Designing a nanobody against CcmA

An exposed valine on a β-strand, with charged side chains for neighbours, marked the binding site on the target: CcmA, an integral membrane protein from Bacteroidota involved in cell shape determination.

Target sequence, possibly one domain of the protein: MAKEVVANTGAMYNALTNGSKIVGKIFADSDFRIDGDVEGTITCNGKVVIGQKGFLKGSISCVNAEIVGTVEGDIVVTETLSLRSTAVIKGEVKTKVLMVEPNAVFNGTCSMKEDELSLSASE

Starting nanobody: QLQLVESGGGLVQAGGSMRLSCAASGSDIISPSGWHRQAPGKQRELVAAIGVVSTKYDDSVKGRFTISRDNTKNTVYLQMNSLKVEDTAVYYCARASFRSRGEWAYWGQGTQVTVSS

Predicted complex (target, then binder):
């Protein structure tokens, strides 16, 4: 793994402010913060933050995620998913690492290990 | 319906490099993906897989092939370096559904890779 020193943190990110709503699909190469409403999907090559006033109904696919608000649906996080104390999650989660603060609400399932994949000869 | 389309195959000299792409449409959520290959007269074999949290490689390609994923393009790549004649095959991408348990549910049509000496 190549290591690169970067002096610039947080310079590139996207934000949906409280009071805004997106119905559809979000695709982002940079970090994305949601303080409004999303109905649909978020696919991100970085970190997704659902702020305390943020609400997502649908799915998240990303590298890292921090949930302070509410998510209803499926969450795929290839590294770390963090549920803060005000988080409310309903759905299925697949992630490498799950961190959960006290009082977070998680109603669903979490899988942190890959199922063994097999070759299927389908016709 | 999730559909998979391979691209990037073709003819390459031994020792060369090639990158295969597998673009998916119909579902945006990440799920395990893999590359398989089938040489003439042989059975299809898994070459490399990228899951949610891990990767896996067949021993014959370790150190030469790298699987990777671009979430925003819903695309999985296979970078093939130091190619050998025995890597000649039709390469298929496959994807497990988000809720399946270790089963390859969707398959592409395949792309031919030919390595000449």
């Amino acid at each position: 793994m190549a290591k690169e020193v970067v002096a610039n943190t947080g310079a590139m990110y996207n934000a949906l402010t409280n009071g805004s709503k997106i119905v559809g699909k979000i695709f982002a190469d940079s970090d994305f913060r949601i303080d409004g409403d999303v109905e649909g999907t978020i696919t991100c090559n970085g970190k997704v933050v659902i702020g305390q006033k943020g609400f997502l109904k649908g799915s998240i696919s990303c590298v890292n995620a921090e949930i302070v608000g509410t998510v209803e649906g499926d969450i795929v996080v290839t590294e770390t998913l963090s549920l803060r104390s005000t988080a409310v999650i309903k759905g299925e989660v697949k992630t490498k690492v799950l961190m959960v603060e006290p009082n977070a609400v998680f109603n669903g399932t979490c899988s942190m290990k890959e199922d063994e994949l097999s070759l299927s000869a389908s016709e | 319906q999730l559909q998979l389309v391979e691209s990037g195959g073709g003819l390459v000299q031994a020792g060369g490099s090639m990158r295969l792409s597998c673009a998916a449409s119909g579902s945006d959520i990440i799920s395990p993906s893999g590359w398989h290959r089938q040489a003439p007269g042989k059975q299809r074999e898994l070459v490399a897989a990228i899951g949610v949290v891990s990767t896996k490689y067949d021993d014959s390609v370790k150190g030469r092939f790298t699987i990777s994923r671009d979430n925003t393009k819903n695309t999985v790549y296979l970078q093939m370096n130091s190619l050998k004649v025995e890597d000649t095959a039709v390469y298929y991408c496959a994807r497990a559904s988000f809720r399946s348990r270790g089963e390859w549910a969707y398959w592409g049509q395949g792309t031919q890779v030919t390595v000449s000496s």

Numbering ran sequentially along each chain, without an antibody scheme. Every structure and every effect on binding below was a computational judgement of a modelled interface, and none was measured.

The valine was target V76, covered by binder I29 and I30 from CDR1, V52 from CDR2 and F98 from CDR3. Nearby, binder D28 paired with target K25, and binder R99 with target D74 and E92. CDR2 and CDR3 also reached the target's tail, around E114 to L119.

1. F98→P in CDR3 was predicted to be harmful relative to the starting design. The phenylalanine had rested against target D74, V76, E92 and K94, with a backbone hydrogen bond to K94. Proline lacks the aromatic ring and constrains the backbone, which may explain why no reliable pose emerged.

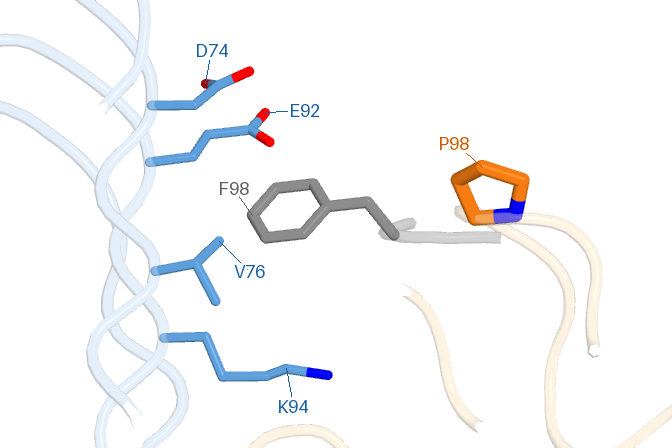
F98→P beside target D74, V76, E92 and K94, with the old side chain gray, the new one orange and target residues blue. Dashes in these pictures mark polar contacts in a single prediction; the description keeps to bonds found in a majority of the models.

2. G51→A and V52→L in CDR2, with G102→L in CDR3, were predicted to diminish binding. Binder G51 had grazed target E114, V52 had touched target V76 and K94, and G102 had bonded backbone to backbone with target S118. Each substitution added bulk, but without a dependable model none could be singled out.

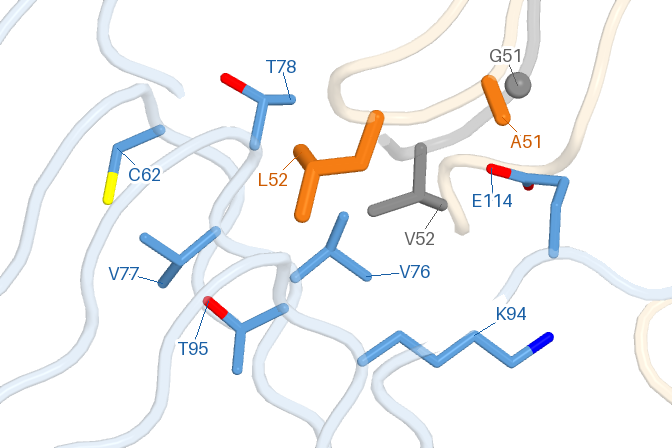
V52→L and G51→A, laid onto the earlier pose, near target V76, K94 and E114.

3. The combination of D28→T, I30→Q and G102→R was predicted to be harmful. It removed the charge that paired with target K25, made a hydrophobic contact with target V76 polar, and replaced the glycine beside target S118. Any of these might have left the binder's placement as uncertain as it was.

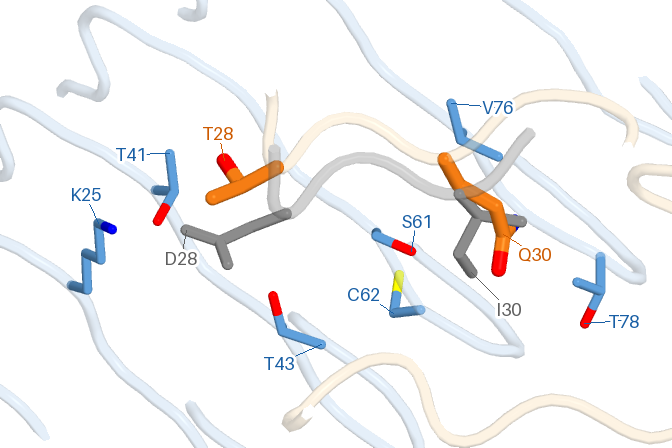
D28→T and I30→Q near target K25, S61 and V76.

4. I30→W in CDR1 was predicted to diminish binding. Isoleucine had fitted against target S61 and V76 while its backbone bonded to S61. The variant could not be placed with confidence, perhaps because the indole was too large for that spot.

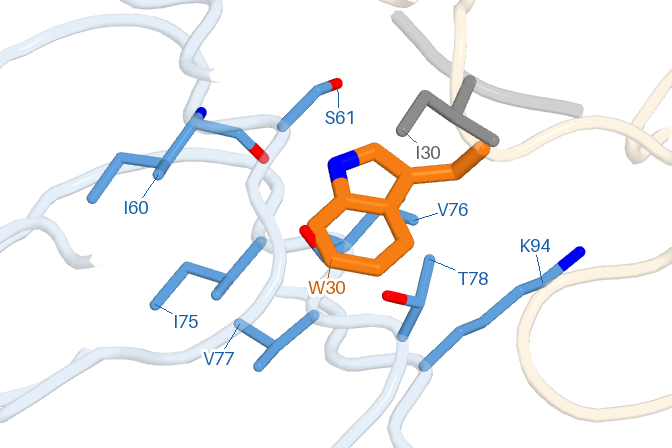
I30→W, laid onto the earlier pose, near target S61, V76 and K94.

5. For F98→E, the predicted effect was harmful, and no trustworthy complex emerged. Glutamate gave up the aromatic cover over target V76. Repulsion from target D74 and E92 probably also outweighed any attraction to K94.

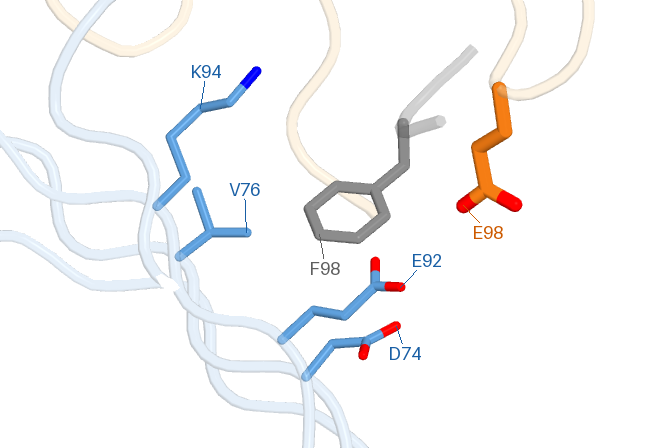
F98→E among target D74, V76, E92 and K94.

6. Together, V52→N, S54→Y and R99→H were predicted to diminish binding. Asparagine was a polar replacement beside target V76, tyrosine enlarged a serine that had only brushed target E114, and a mostly neutral histidine was unlikely to keep the salt bridges to target D74 and E92. The pose was unresolved, and the starting nanobody remained the best design so far.

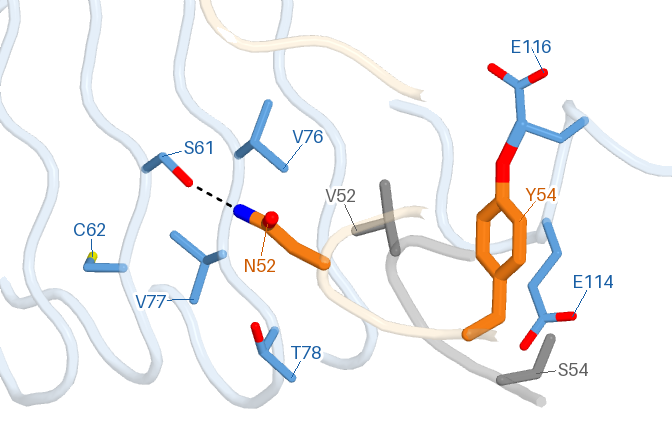
V52→N and S54→Y near target V76, T78 and E114.

7. D28→E, G51→L and V53→Y were predicted to boost binding, and all were carried forward. Binder E28 kept the aspartate's contacts with target K25 and F27, while L51 lay against target E114 and L117, where glycine had offered little. Binder Y53 retained the valine's contacts, reached target T78 and M112, and hydrogen-bonded to the target backbone at T95, K96 and S111. Fuller packing by CDR2 probably explained the gain, although binder V52 lost touch with target V76.

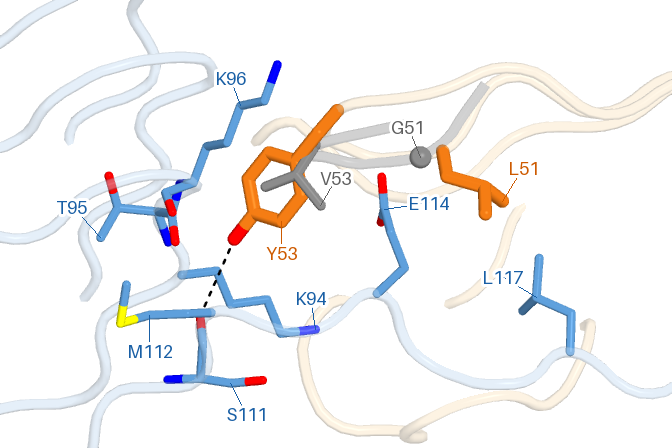
V53→Y and G51→L near target T95, K96, S111, M112, E114 and L117.

8. E28→D, I29→T and L51→I were predicted to be very harmful compared with the new best design so far, and gave no credible pose. Aspartate had already served at position 28 in the starting design. Suspicion therefore fell on the smaller, polar threonine facing target D74 and V76, or the β-branched isoleucine facing target E114 and L117.

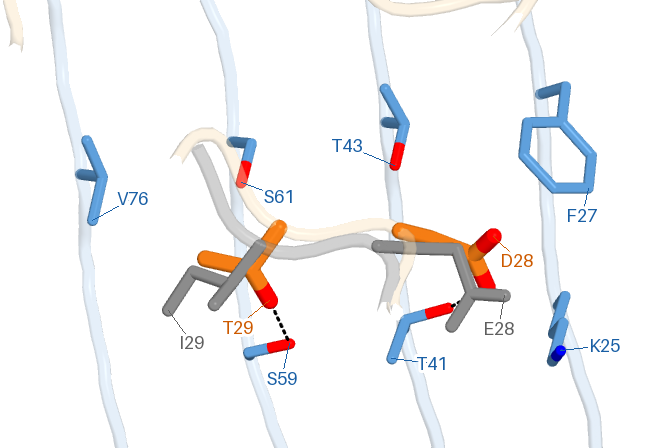
E28→D and I29→T near target K25, F27 and V76.

9. R99→K in CDR3 was predicted to be harmless, but brought no gain and was not kept. Lysine preserved the salt bridges to target D74 and E92, though it lost arginine's packing against E92. Positive charge seemed to be the main requirement here.

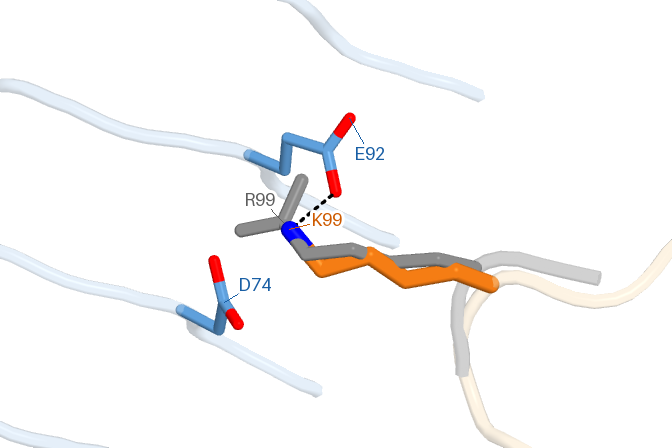
R99→K facing target D74 and E92.

10. Y53→N was predicted to diminish binding. The tyrosine had spanned target strand residue T95 and loop residues T78, K96, M112 and E114. Asparagine can form hydrogen bonds but was probably too short to fill that space, and the complex was left uncertain.

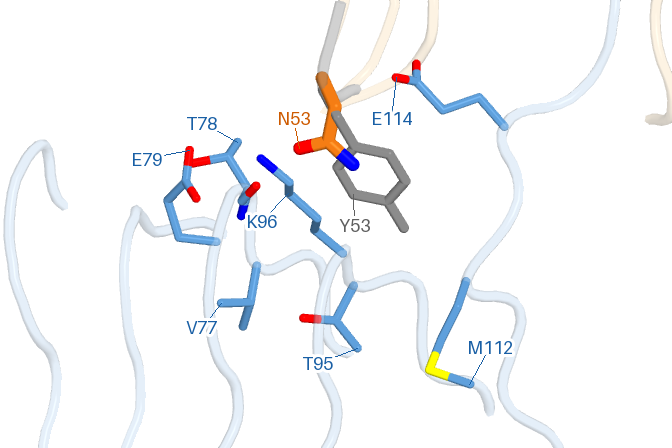
Y53→N near target T78, T95, K96, M112 and E114.

11. The substitution F98→A was predicted to be harmful, with no reliable placement of the binder. A methyl group could hardly cover target V76 and K94 as the ring had. Since alanine brought neither proline's rigidity nor glutamate's charge, lost packing became the simplest explanation for all three results at this position.

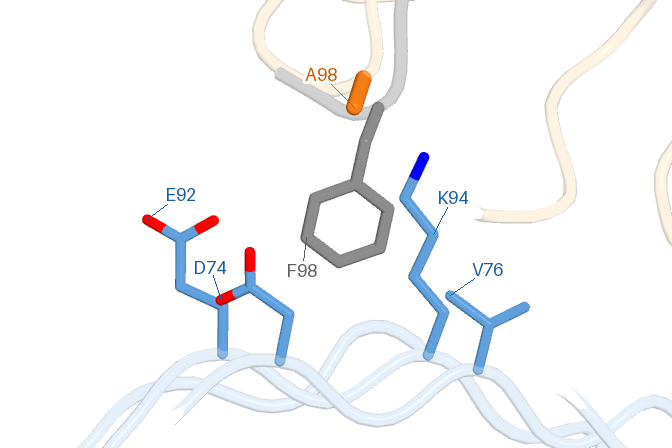
F98→A beside target D74, V76, E92 and K94.

12. Reverting Y53→V was predicted to diminish binding. Valine still touched target T78, K96 and E114, but lost the packing on T95 and M112 and the tyrosine's bonds to the target backbone. Added contacts of binder I29 with target S59 and binder V52 with target V76 did not compensate. This isolated Y53 as a contributor to the gain in round 7.

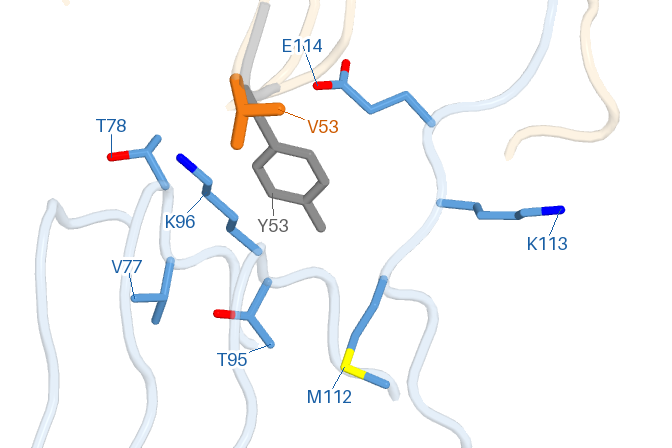
Y53→V near target T78, T95, K96 and E114.

13. E28→D, L51→G and V52→I were predicted to be harmless overall, and were not adopted. Binder D28 kept the salt bridge to target K25. Glycine gave up the packing on target E114 and L117, and binder Y53 lost its bond to target K96, but isoleucine reached target V76 and K94. Either these changes offset one another or each mattered little.

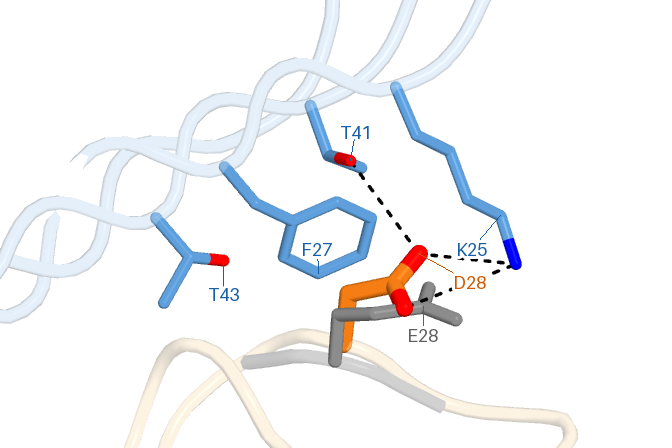
E28→D beside target K25, F27, T41 and T43.

14. On its own, G102→Y was predicted to be harmful. Tyrosine leaned on target E116, but the backbone bond to target S118 disappeared, as did the bond from binder Y53 to target K96. Glycine may have allowed a closer fit between CDR3 and the target's tail.

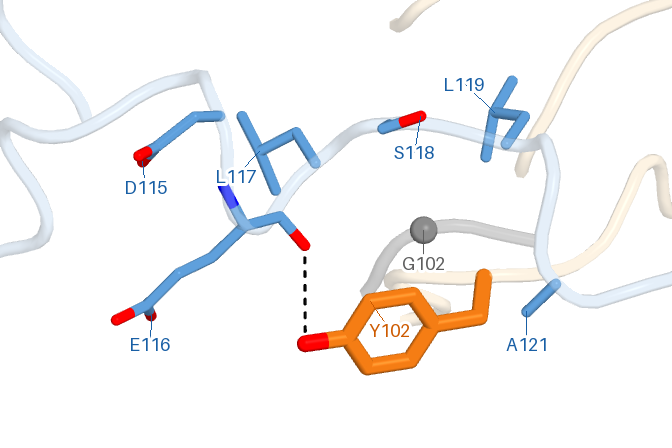
G102→Y near target E116, L117 and S118.

15. L51→N, Y53→T and G102→K were predicted to diminish binding sharply. They replaced the leucine against target L117, the ring against target T95 and M112, and the glycine beside target S118. No convincing pose remained, plausibly because the hold on the tail was disturbed from both CDR2 and CDR3.

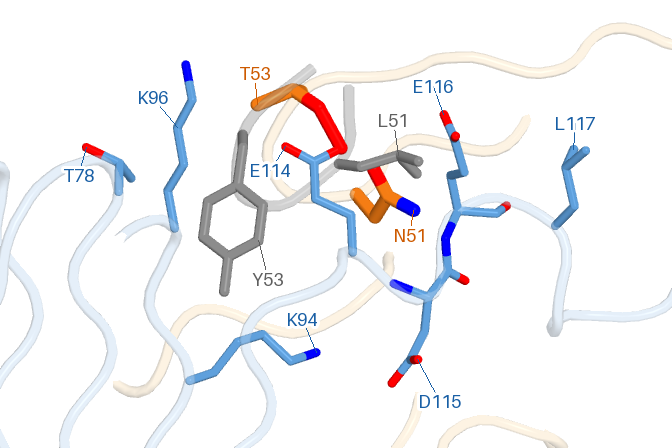
Y53→T and L51→N near target T78, K96, E114 and L117.

16. G102→M was predicted to be harmful. Methionine touched target D115 and E116 at the cost of the backbone bond to S118. Binder Y53 lost its bonds to target T95 and K96 and traded packing on M112 for a hydrogen bond. Despite small contact gains elsewhere, a flexible side chain seemed to suit position 102 poorly, as the aromatic one had.

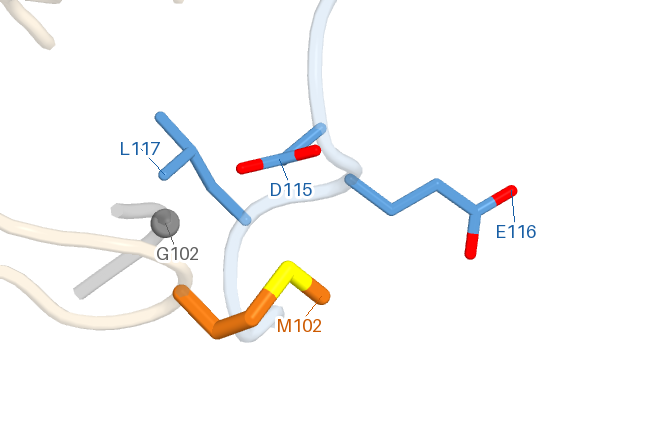
G102→M beside target D115, E116 and L117.

17. V52→Y in CDR2 was predicted to boost binding greatly, and was carried forward. In the best design so far, the valine had offered only a backbone bond to target E114. Tyrosine kept that bond, covered target V76 and K94, and hydrogen-bonded to K94. A ring with a polar tip plausibly suited this patch, meeting both the valine and the lysine's long, charged side chain. Elsewhere, binder framework R44 gained a salt bridge to target E123, and binder Y53 gained contact with target K94 while losing its bond to K96.

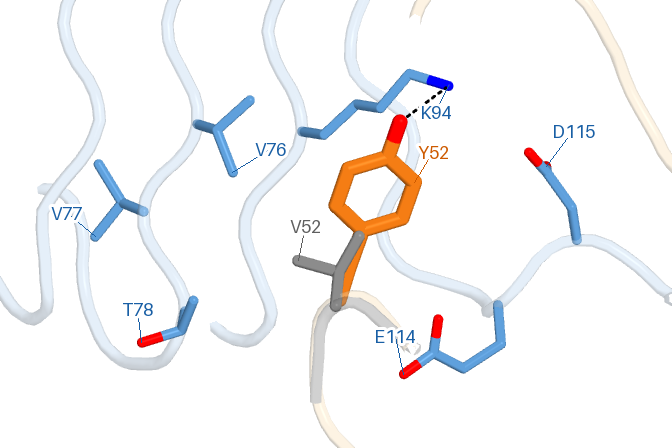
V52→Y near target V76, K94 and E114.

18. Against that design, Y52→F, G102→S and W104→Y were predicted to be very harmful. Phenylalanine kept the packing but lost the hydrogen bond to target K94, and serine, like the glycine in this design, only skimmed the tail. Binder W104 had rested on target L117 and bonded to the backbone of S118, whereas Y104 made no lasting contact. The salt bridge to target E123 also vanished. The lost hydroxyl and the lost indole were both plausible causes.

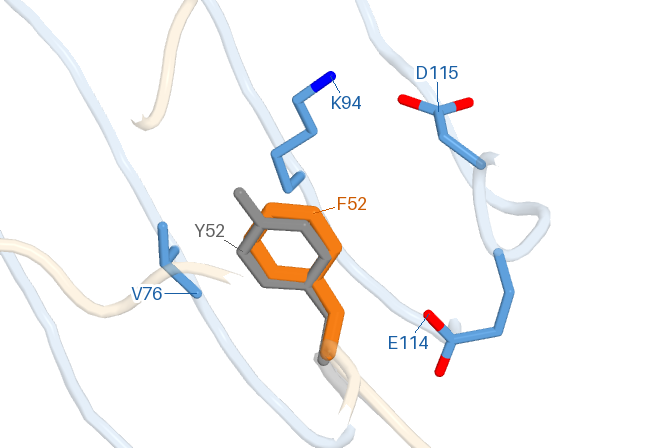
Y52→F near target V76, K94, E114 and D115.

19. I30→H, Y53→D and W104→V were predicted to diminish binding severely, leaving no dependable pose. Histidine brought polarity toward target V76, aspartate put a negative charge near target E114, and valine lacked the indole that had met target L117. Their separate effects could not be distinguished.

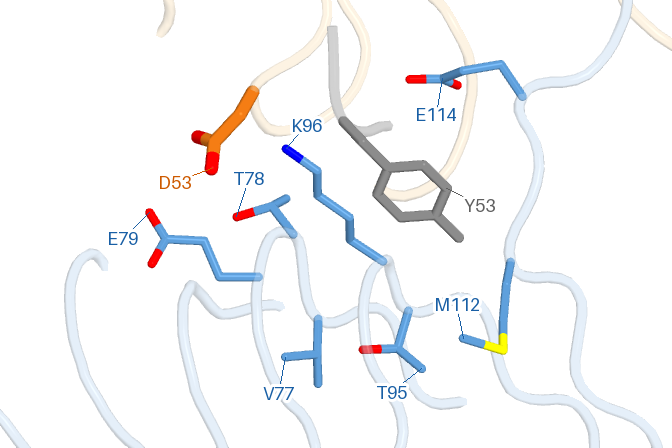
Y53→D, laid onto the earlier pose, near target T95, K96, M112 and E114.

The best design overall came from round 17 and carried D28→E, G51→L, V52→Y and V53→Y. It was predicted to bind far better than the start, with moderate confidence in the modelled interface.

Final sequence: QLQLVESGGGLVQAGGSMRLSCAASGSEIISPSGWHRQAPGKQRELVAAILYYSTKYDDSVKGRFTISRDNTKNTVYLQMNSLKVEDTAVYYCARASFRSRGEWAYWGQGTQVTVSS

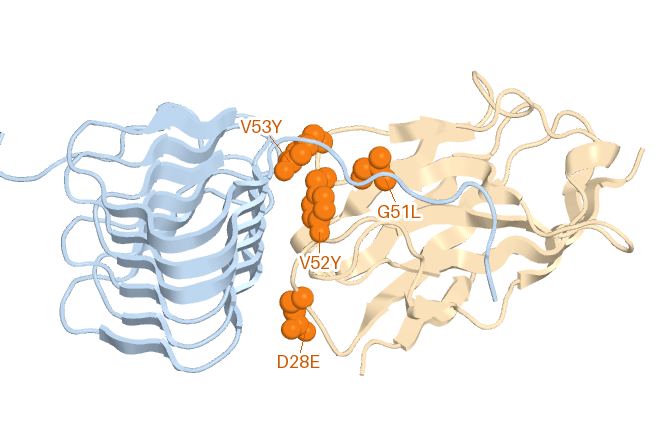
The whole final complex, with the target pale blue, the binder pale orange and the side chains that differ from the start as orange spheres.

Overall, the predictions favored tyrosines at binder positions 52 and 53, each combining packing with hydrogen bonding: Y52 against target V76 and K94, and Y53 between target T95 and the tail. They also favored the ring of binder F98 over target V76, and a positive residue at 99, arginine or lysine, opposite target D74 and E92. Either acidic residue appeared acceptable at binder position 28, facing target K25.

Keeping binder I29, I30, L51 and W104 looked prudent, although that evidence came mostly from combined substitutions, and L51 was dispensable in one combination. The predictions disfavored smaller side chains at binder positions 53 and 98, tryptophan at 30, and bulky replacements for G102.